# Shaping a minibinder against DinB

The target is the damage-inducible protein DinB from a Gemmatimonadota bacterium, possibly just one domain of it.

Target sequence: MTTSLLRSLFAHAEWANTRVLESLGQGPDTDPQALAQYAHLLAAEHVWLARIAGRGGSVPIWPVLTLEQCEALSDENAQGYARLLARESDASLLRDVAYTNSAGNQFTSRVADILAHVAMHGAYHRGQVSLMLRRGGLVPAPTDYIAFVRGQPAAATPGDGAR

The site combines helical residues (His46, Ala50 and an acidic stretch from Glu68 to Gln79) with a loop running from Gly54 to Leu65. An 82-residue minibinder faces it mainly with three strands.

Starting binder: SDDDEVEVEIRRKRGLYVVTIEIGRDQLLMILDPEEMKKVIEDPEELRKTAKSWMKSFNPSDENIEKIRKAMKEFVEEEENN

In silico complex, binder last:
């Protein structure tokens, strides 16, 4: 049951990241702070995927990316996590992986906990991007998990996901 | 030594090249437009410069640089033949 929930969380992350991309593309110019935050979200996704695979390096945690580069990275990440989760089982998710963070400190973490962290980290930063866009006068697309689970609610009543 | 096999994987996404380079346990990701791709294929110093902007510690051997450029060139040539 853990793998099916994680697959749903990462299917949501793919959907939500696409909606954030669309929201960032509103208006004549992309807000550079919102874009930087979105790029950070995507960079973190890639770094954690590499760590689960036993690899160091990857991308800088605060990369300077164009919106088009963010789209490509988002798609690459979504495919990478989909491939990972297609191979995982409830048993294999309990394994530990060792990694070194950017400060050089070594850690060991359970893959399931890493995946939960990535999903939660994504939601946190999408909220920051949404706030930045609203302060800039845009209306960002909602990214609520429960709305995703219910399907695409065309013209949904405001606040449905809050319940 | 830095003689570990280099592996290069390249995907085309939305007019960009997503280039993943693995040397030993290290992974480098670059996302390049066609102009950048052409520059790094033509000049090994452009590849080093561009790759360092994506991964500061990237410093492979000259042999590995040439393997990477060859893989990039072959990908672009195969793409042009389709």
């Amino acid at each position: 049951m853990t793998t099916s929930l994680l697959r749903s969380l990462f299917a949501h992350a793919e959907w939500a990241n696409t909606r954030v991309l669309e929201s960032l593309g509103q208006g004549p110019d992309t807000d550079p702070q919102a874009l930087a935050q979105y790029a950070h979200l995507l960079a973190a996704e890639h770094v954690w995927l590499a760590r689960i695979a036993g690899r160091g390096g990857s991308v800088p945690i605060w990369p300077v990316l164009t919106l088009e580069q963010c789209e490509a990275l988002s798609d690459e990440n979504a495919q990478g996590y989909a491939r990972l989760l297609a191979r995982e089982s409830d048993a294999s998710l309990l394994r530990d992986v060792a990694y070194t963070n950017s400060a050089g400190n070594q850690f060991t973490s359970r893959v399931a906990d890493i995946l939960a962290h990535v999903a939660m980290h994504g939601a946190y930063h999408r909220g920051q991007v949404s706030l930045m866009l609203r302060r800039g006068g845009l209306v960002p697309a909602p990214t609520d998990y429960i709305a995703f689970v219910r399907g695409q609610p065309a013209a949904a009543t405001p606040g449905d996901g809050a319940r | 030594s830095d003689d570990d096999e280099v592996e290069v994987e390249i995907r085309r996404k939305r007019g960009l090249y997503v280039v993943t380079i693995e040397i030993g346990r290290d992974q480098l990701l670059m996302i390049l437009d066609p102009e950048e791709m052409k520059k790094v294929i033509e000049d090994p110093e452009e590849l080093r410069k561009t790759a360092k902007s994506w991964m500061k510690s990237f410093n492979p051997s000259d042999e590995n640089i040439e393997k990477i450029r060859k893989a990039m060139k072959e990908f672009v040539e195969e793409e042009e033949n389709n």

All structures and binding effects here, however plausible, are computed predictions rather than measurements. Each step alters the template, meaning the best design up to that point. Replaced residues always belong to the binder, and the partners they touch to the target.

## The loops and the acidic helix

Q: Arg14 pairs with the target's Glu71, Arg25 bonds to Gly56 backbone to backbone, Gln27 rests against Arg55, and Trp54 covers Leu65. What would you expect Arg14 to Lys, Arg25 to Gln, Gln27 to Ser and Trp54 to Arg to do to binding?

A: Probably weaken it greatly, so the template stays. The first three positions keep their partners, but Arg54 leaves Leu65 and only grazes Pro60, while the binder's Lys13 loses its polar bonds. Losing aromatic cover over a leucine may be costly, though no replacement is isolated.

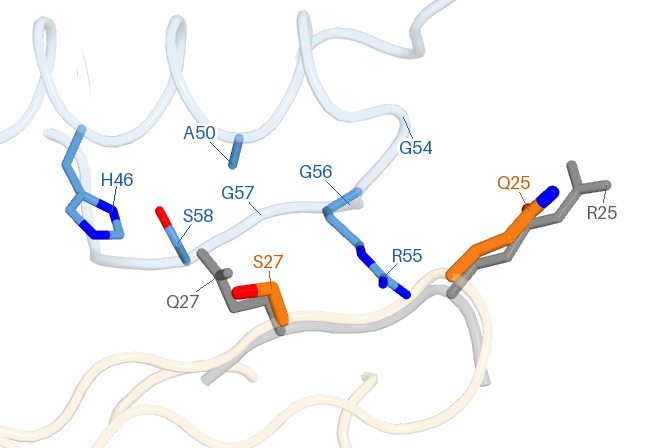
Gln27 to Ser and Arg25 to Gln near the target's His46, Arg55 and Gly56, with old side chains gray, new ones orange and target residues blue. Here and below, any dashes link polar atoms that lie close in one sampled model; the text counts only contacts that most of the models share.

Q: On the first strand, Lys13 lies against the target's Ala72, forms salt bridges with Asp75 and Glu76, and hydrogen-bonds to Gln79. Is Lys13 to Phe likely to hurt the interaction?

A: No, it is predicted to help, and Phe13 enters the template. The ring lies across Glu71, Ala72 and Asp75, while the binder's Arg11 picks up a salt bridge to Asp75. Covering alanine and the acids' carbon stems may be worth more than exposed charge pairs, especially when a neighbor supplies one.

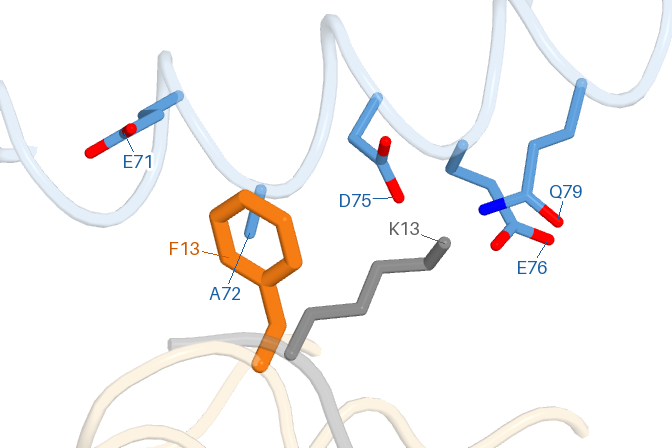
Lys13 to Phe beside the target's Glu71, Ala72, Asp75, Glu76 and Gln79.

## The edge facing the glycine-rich loop

Q: Arg25, in a binder loop, shares a backbone hydrogen bond with the target's Gly56. Would Arg25 to Lys make a stronger or weaker binder?

A: Neither; predicted binding is comparable, and Arg25 stays. Lysine keeps the same bond, presumably because it needs only the main chain.

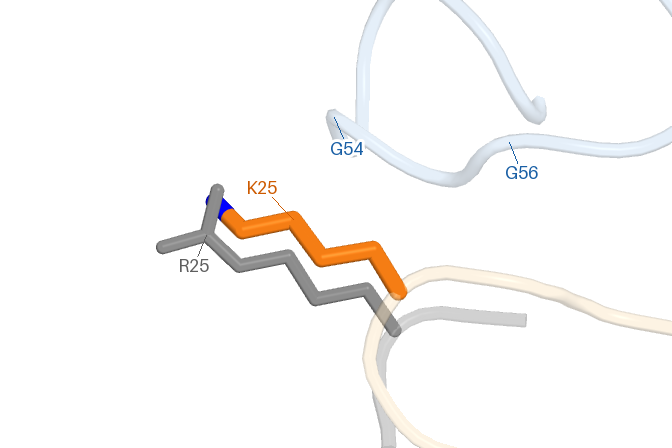
Arg25 to Lys near the target's Gly54 and Gly56.

Q: Phe13 covers the target's Ala72. On the third strand, Asp26 touches Gly56, Gln27 meets Arg55 and Gly56, and Ile31 contacts Gln69, Ala72 and Leu73. After Phe13 to Met, Asp26 to Asn, Gln27 to Met and Ile31 to Val, does the binder attach better?

A: No, it is predicted to attach far less well, and the template is kept. No reliable binding arrangement emerges, so contacts cannot explain the loss. Giving up the ring and shortening Ile31 could both thin the packing around Ala72.

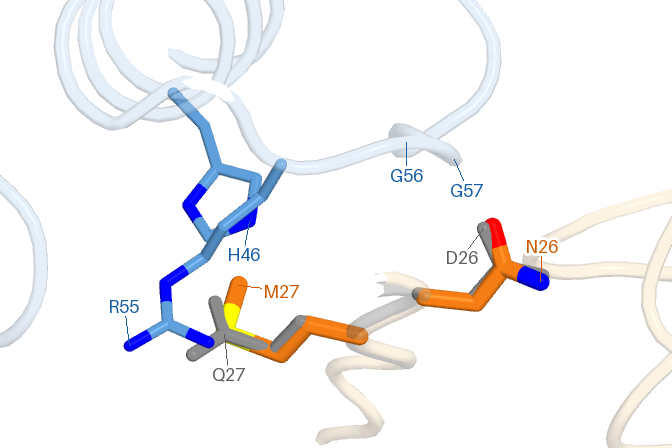
Gln27 to Met and Asp26 to Asn, overlaid on the template's pose, near the target's His46, Arg55, Gly56 and Gly57.

Q: Arg11 pairs with the target's Asp75 and Glu76, Phe13 and Ile31 share Ala72, and Gln27 lies against Arg55. What should Arg11 to Asn, Phe13 to Tyr, Gln27 to Trp and Ile31 to His do to binding?

A: Probably weaken it sharply, so none is adopted. The model cannot place this variant with confidence. Asparagine removes a charge and histidine brings polarity to a greasy patch, but either explanation is conjecture.

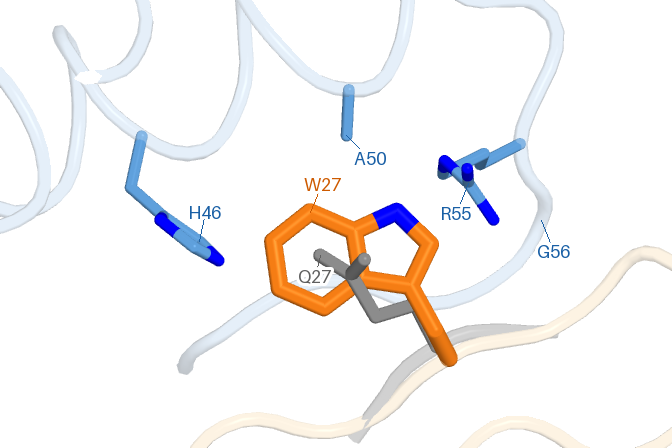
Gln27 to Trp, overlaid on the template's pose, near the target's His46, Ala50, Arg55 and Gly56.

## The second strand and its neighbors

Q: Thr20, on the second strand, only brushes the target's Glu76. Is Thr20 to Arg likely to harm the interaction?

A: No, it probably stays the same, and Thr20 remains. Arginine does form a salt bridge with Glu76. That acid already pairs with the binder's Arg11, so another partner may add little.

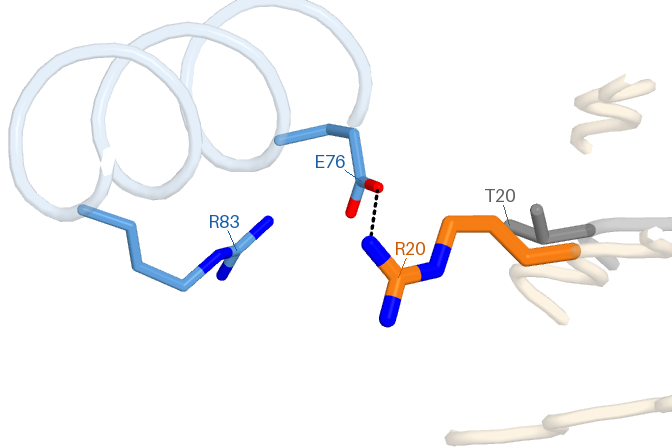
Thr20 to Arg near the target's Glu76 and Arg83.

Q: Arg11 pairs with the target's Asp75 and Glu76, Leu16 rests on Glu68 and Gln69, Ile31 meets Gln69, Ala72 and Leu73, and Ser53 grazes Pro60. Would Arg11 to Tyr, Leu16 to His, Ile31 to Leu and Ser53 to Asn give a stronger or weaker binder?

A: Much weaker, by prediction, leaving the template unchanged. Tyr11 offers a hydrogen bond to Glu76 in place of the salt bridges, Leu31 misses Ala72, and Asn53 makes no lasting contact. His16 keeps leucine's partners. Lost charge pairing and looser packing may both contribute.

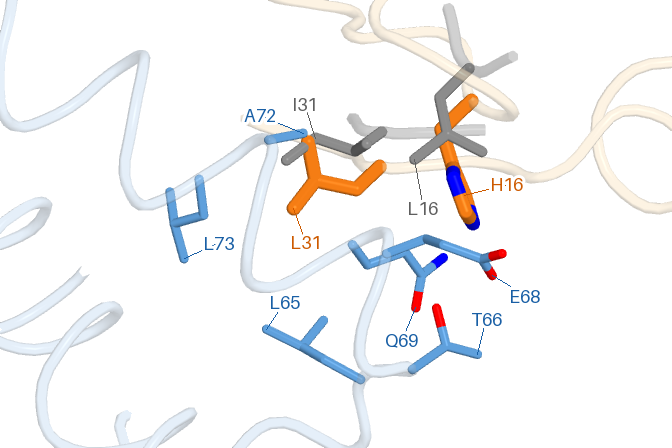
Ile31 to Leu and Leu16 to His beside the target's Glu68, Gln69, Ala72 and Leu73.

Q: Glu22, also on the second strand, forms a salt bridge with the target's Arg55. Does the binder attach better after Glu22 to Gln?

A: No, it is expected to attach about as before, so Glu22 stays. Neutral glutamine hardly reaches Arg55, which suggests that this salt bridge contributes little.

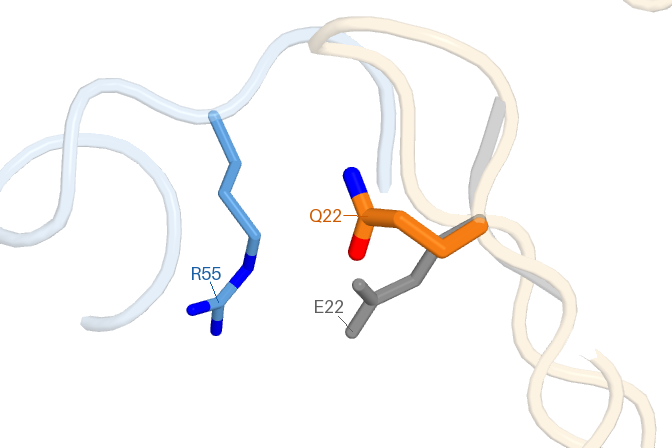
Glu22 to Gln beside the target's Arg55.

## Around the target's His46 and Arg55

Q: Val6 has no lasting contact, Phe13 covers the target's Ala72, Asp26 touches Gly56, and Gln27 meets Arg55 and Gly56. What would you expect from Val6 to Ala, Phe13 to Lys, Asp26 to Glu and Gln27 to Glu?

A: Probably no change in binding, and the template holds. Ala6 stays clear, Lys13 regains its original contacts, and Glu26 skims Gly56 and Gly57. Glu27 hydrogen-bonds to His46, pairs with Arg55 and adds a backbone bond to Ser58. Since lysine alone was predicted to trail phenylalanine, these gains may offset losing the ring.

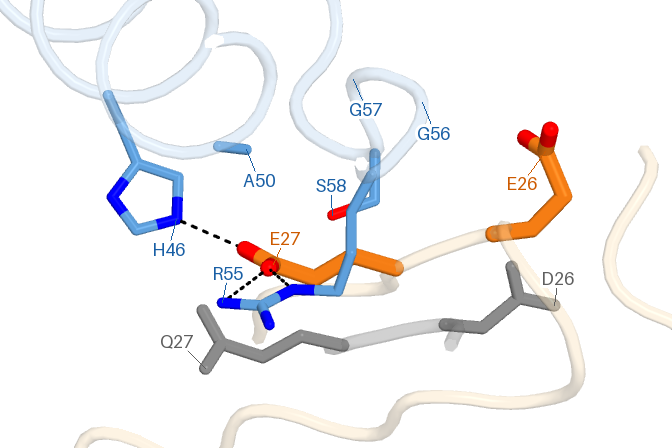
Gln27 to Glu and Asp26 to Glu near the target's His46, Arg55, Gly56, Gly57 and Ser58.

Q: Glu22 pairs with the target's Arg55, Arg25 bonds to Gly56, Leu29 on the third strand leans on His46, and Ser53 in the second helix grazes Pro60. Are Glu22 to Val, Arg25 to Lys, Leu29 to Ser and Ser53 to Glu likely to hurt?

A: No, they should actually help predicted binding, and all four join the template. Val22 nestles against Arg55, Lys25 bonds to the backbones of Gly56 and Gly57, and Ser29 hydrogen-bonds to His46. Glu53 lightly touches Ile61, Trp62 and Pro63, and the binder's Asp26 now bonds to Ser58. A small hydroxyl-bearing side chain may suit the histidine and let the strand settle, but the credit belongs to the group.

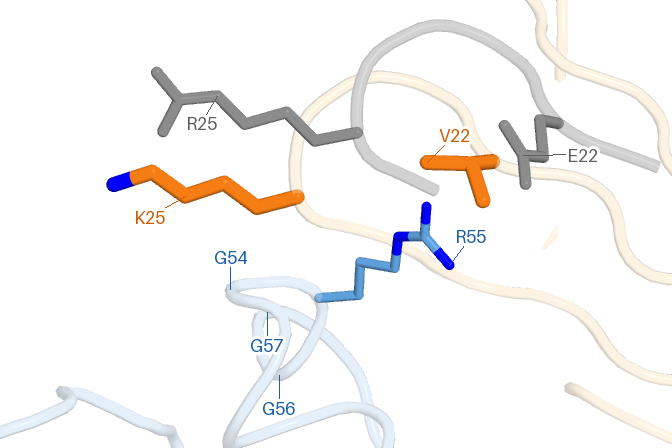
Arg25 to Lys and Glu22 to Val near the target's Gly54, Arg55, Gly56 and Gly57.

Q: Asp26 and Ser29 now hydrogen-bond to the target's Ser58 and His46 respectively, while Phe13 and Ile31 flank Ala72. Would Phe13 to Leu, Asp26 to Ser, Ser29 to Asn and Ile31 to Val make a stronger or weaker binder?

A: A far weaker one is predicted, so the template stands. With no dependable pose, the cause is uncertain. Smaller side chains around Ala72 and altered reach toward His46 and Ser58 could disturb both ends of the interface.

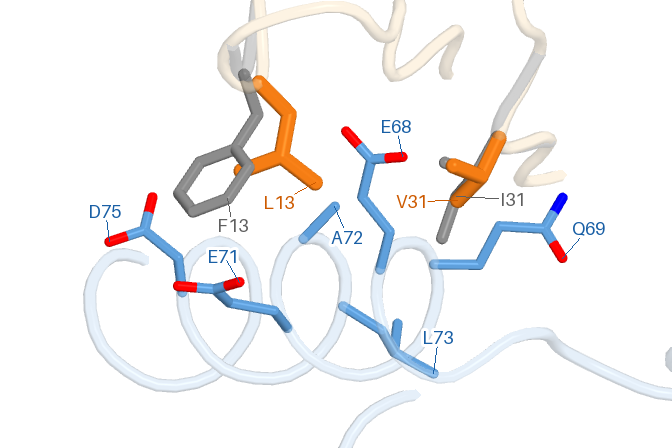
Phe13 to Leu and Ile31 to Val, overlaid on the template's pose, near the target's Gln69, Glu71, Ala72, Leu73 and Asp75.

## The flanks of the sheet

Q: Val18, on the second strand, touches the target's Glu76, and Lys25 bonds to Gly56 and Gly57. Lys52 brushes Ile61, and Met55, just past the second helix, lies on Ser58 and Pro60. After Val18 to Lys, Lys25 to Tyr, Lys52 to Ile and Met55 to Phe, does the binder attach better?

A: No, computed attachment is much poorer, and these are dropped. Its position on the target is unresolved. Lysine might seem to suit Glu76, but it may fit valine's space badly, just as a rigid ring may fit methionine's.

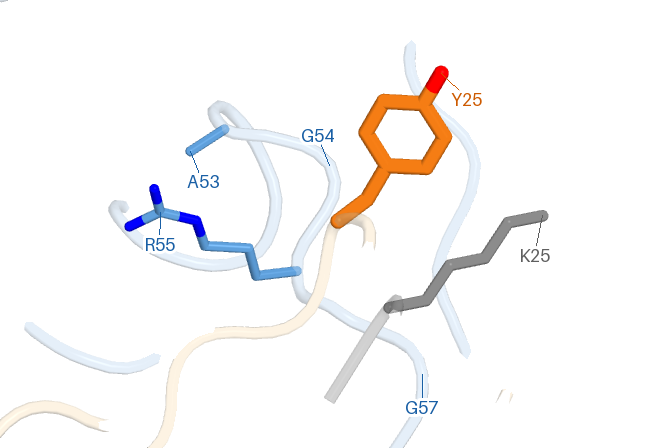
Lys25 to Tyr, overlaid on the template's pose, near the target's Ala53, Gly54, Arg55 and Gly57.

Q: Val18 touches the target's Glu76, Gln27 now hydrogen-bonds to His46 and Arg55, Ile31 meets Gln69, Ala72 and Leu73, and Met55 rests on Ser58 and Pro60. What would Val18 to Lys with Gln27, Ile31 and Met55 each to Trp do to binding?

A: Probably weaken it severely, and the template is retained. No trustworthy complex results. Three bulky indoles could crowd the interface, although Lys18, shared with the previous step, is also a suspect.

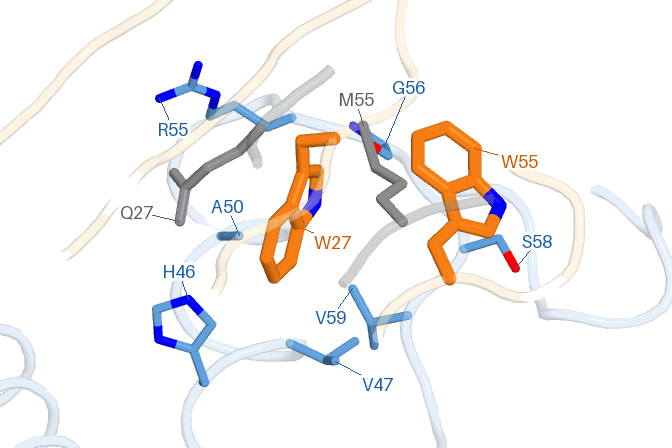
Gln27 to Trp and Met55 to Trp near the target's His46, Ala50, Arg55, Ser58 and Val59.

## The third strand

Q: Gln27 lies along the target's Arg55 and hydrogen-bonds to both it and His46. Is Gln27 to Leu likely to hurt the interaction?

A: Yes, it likely hurts a great deal, so Gln27 stays. Leucine still touches Arg55 but cannot make those hydrogen bonds, and the binder's Ser29 no longer packs against His46. A new backbone bond from the binder's Gly24 to Arg55 does not compensate. This lone replacement suggests a need for a polar tip with enough reach, consistent with glutamate being tolerated earlier while the serine, methionine and tryptophan variants fared poorly.

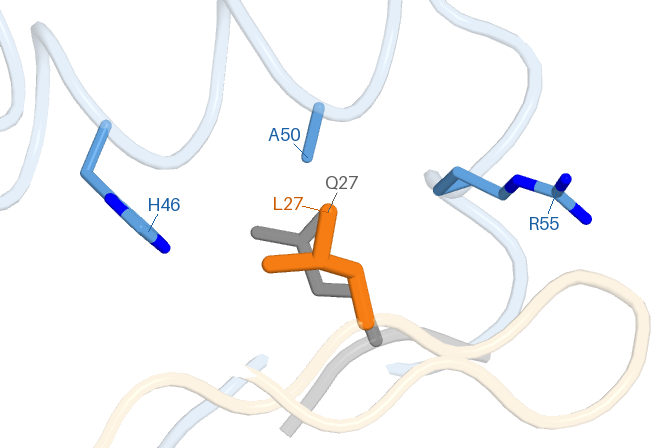
Gln27 to Leu beside the target's His46, Ala50 and Arg55.

Q: Ile21 has no lasting contact, Lys25 bonds to the target's Gly56 and Gly57, Asp26 to Ser58, and Gln27 to His46 and Arg55. Would Ile21 to Val, Lys25 to Asn, Asp26 to Asn and Gln27 to Met yield a stronger or weaker binder?

A: Far weaker in the prediction, so the template is unchanged. Val21 stays clear, Asn25 loses Gly56, and Asn26 keeps its bonds to Ser58. Met27 presses against His46, Ala50 and Arg55 without hydrogen-bonding. It probably shares leucine's problem, though the other replacements may contribute.

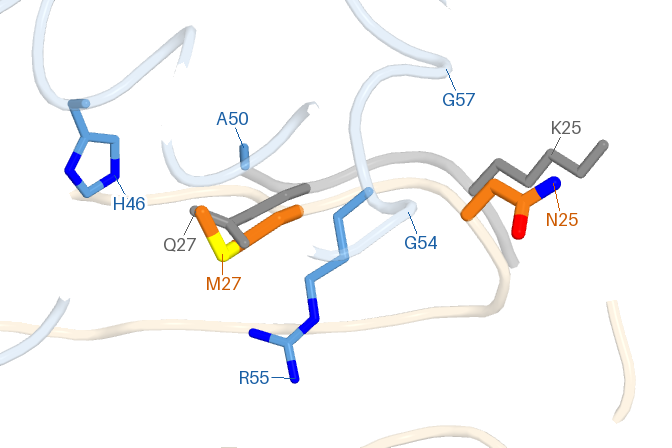
Lys25 to Asn and Gln27 to Met near the target's His46, Ala50, Arg55 and Gly57.

## The whole interface

The best design comes from the tenth step and carries Phe13, Val22, Lys25, Ser29 and Glu53. It is predicted to bind far better than the starting design, with a confidently modelled interface.

Final binder: SDDDEVEVEIRRFRGLYVVTIVIGKDQLSMILDPEEMKKVIEDPEELRKTAKEWMKSFNPSDENIEKIRKAMKEFVEEEENN

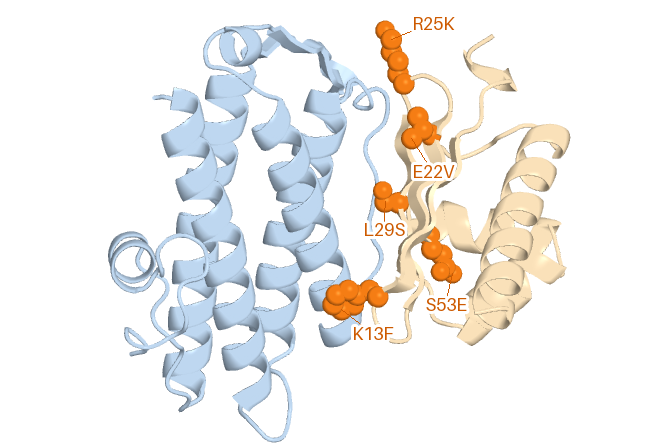
The final complex, with the target pale blue, the binder pale orange and side chains that differ from the start as orange spheres.

Along the target's acidic helix, the predictions favor phenylalanine at binder position 13 and nonpolar packing from Leu16, Val18 and Ile31, with Arg11 and Arg14 supplying salt bridges. An extra charge pair at position 20 brings no evident gain, and the one at 22 appears dispensable.

At the target's His46 and Arg55, they favor a long polar side chain at binder position 27, glutamine or possibly glutamate. Val22 and Ser29 accompany it, though their support comes from a combined step. The binder's Lys25 backbone and Asp26 hold the glycine-rich loop, while Trp54, Met55 and Lys56 cover the target from Ser58 to Leu65.

The clearest thing to avoid is a nonpolar residue at position 27. Replacing Arg11, Val18, Ile31, Trp54 or Met55 also looks risky, but that evidence comes entirely from steps with several replacements.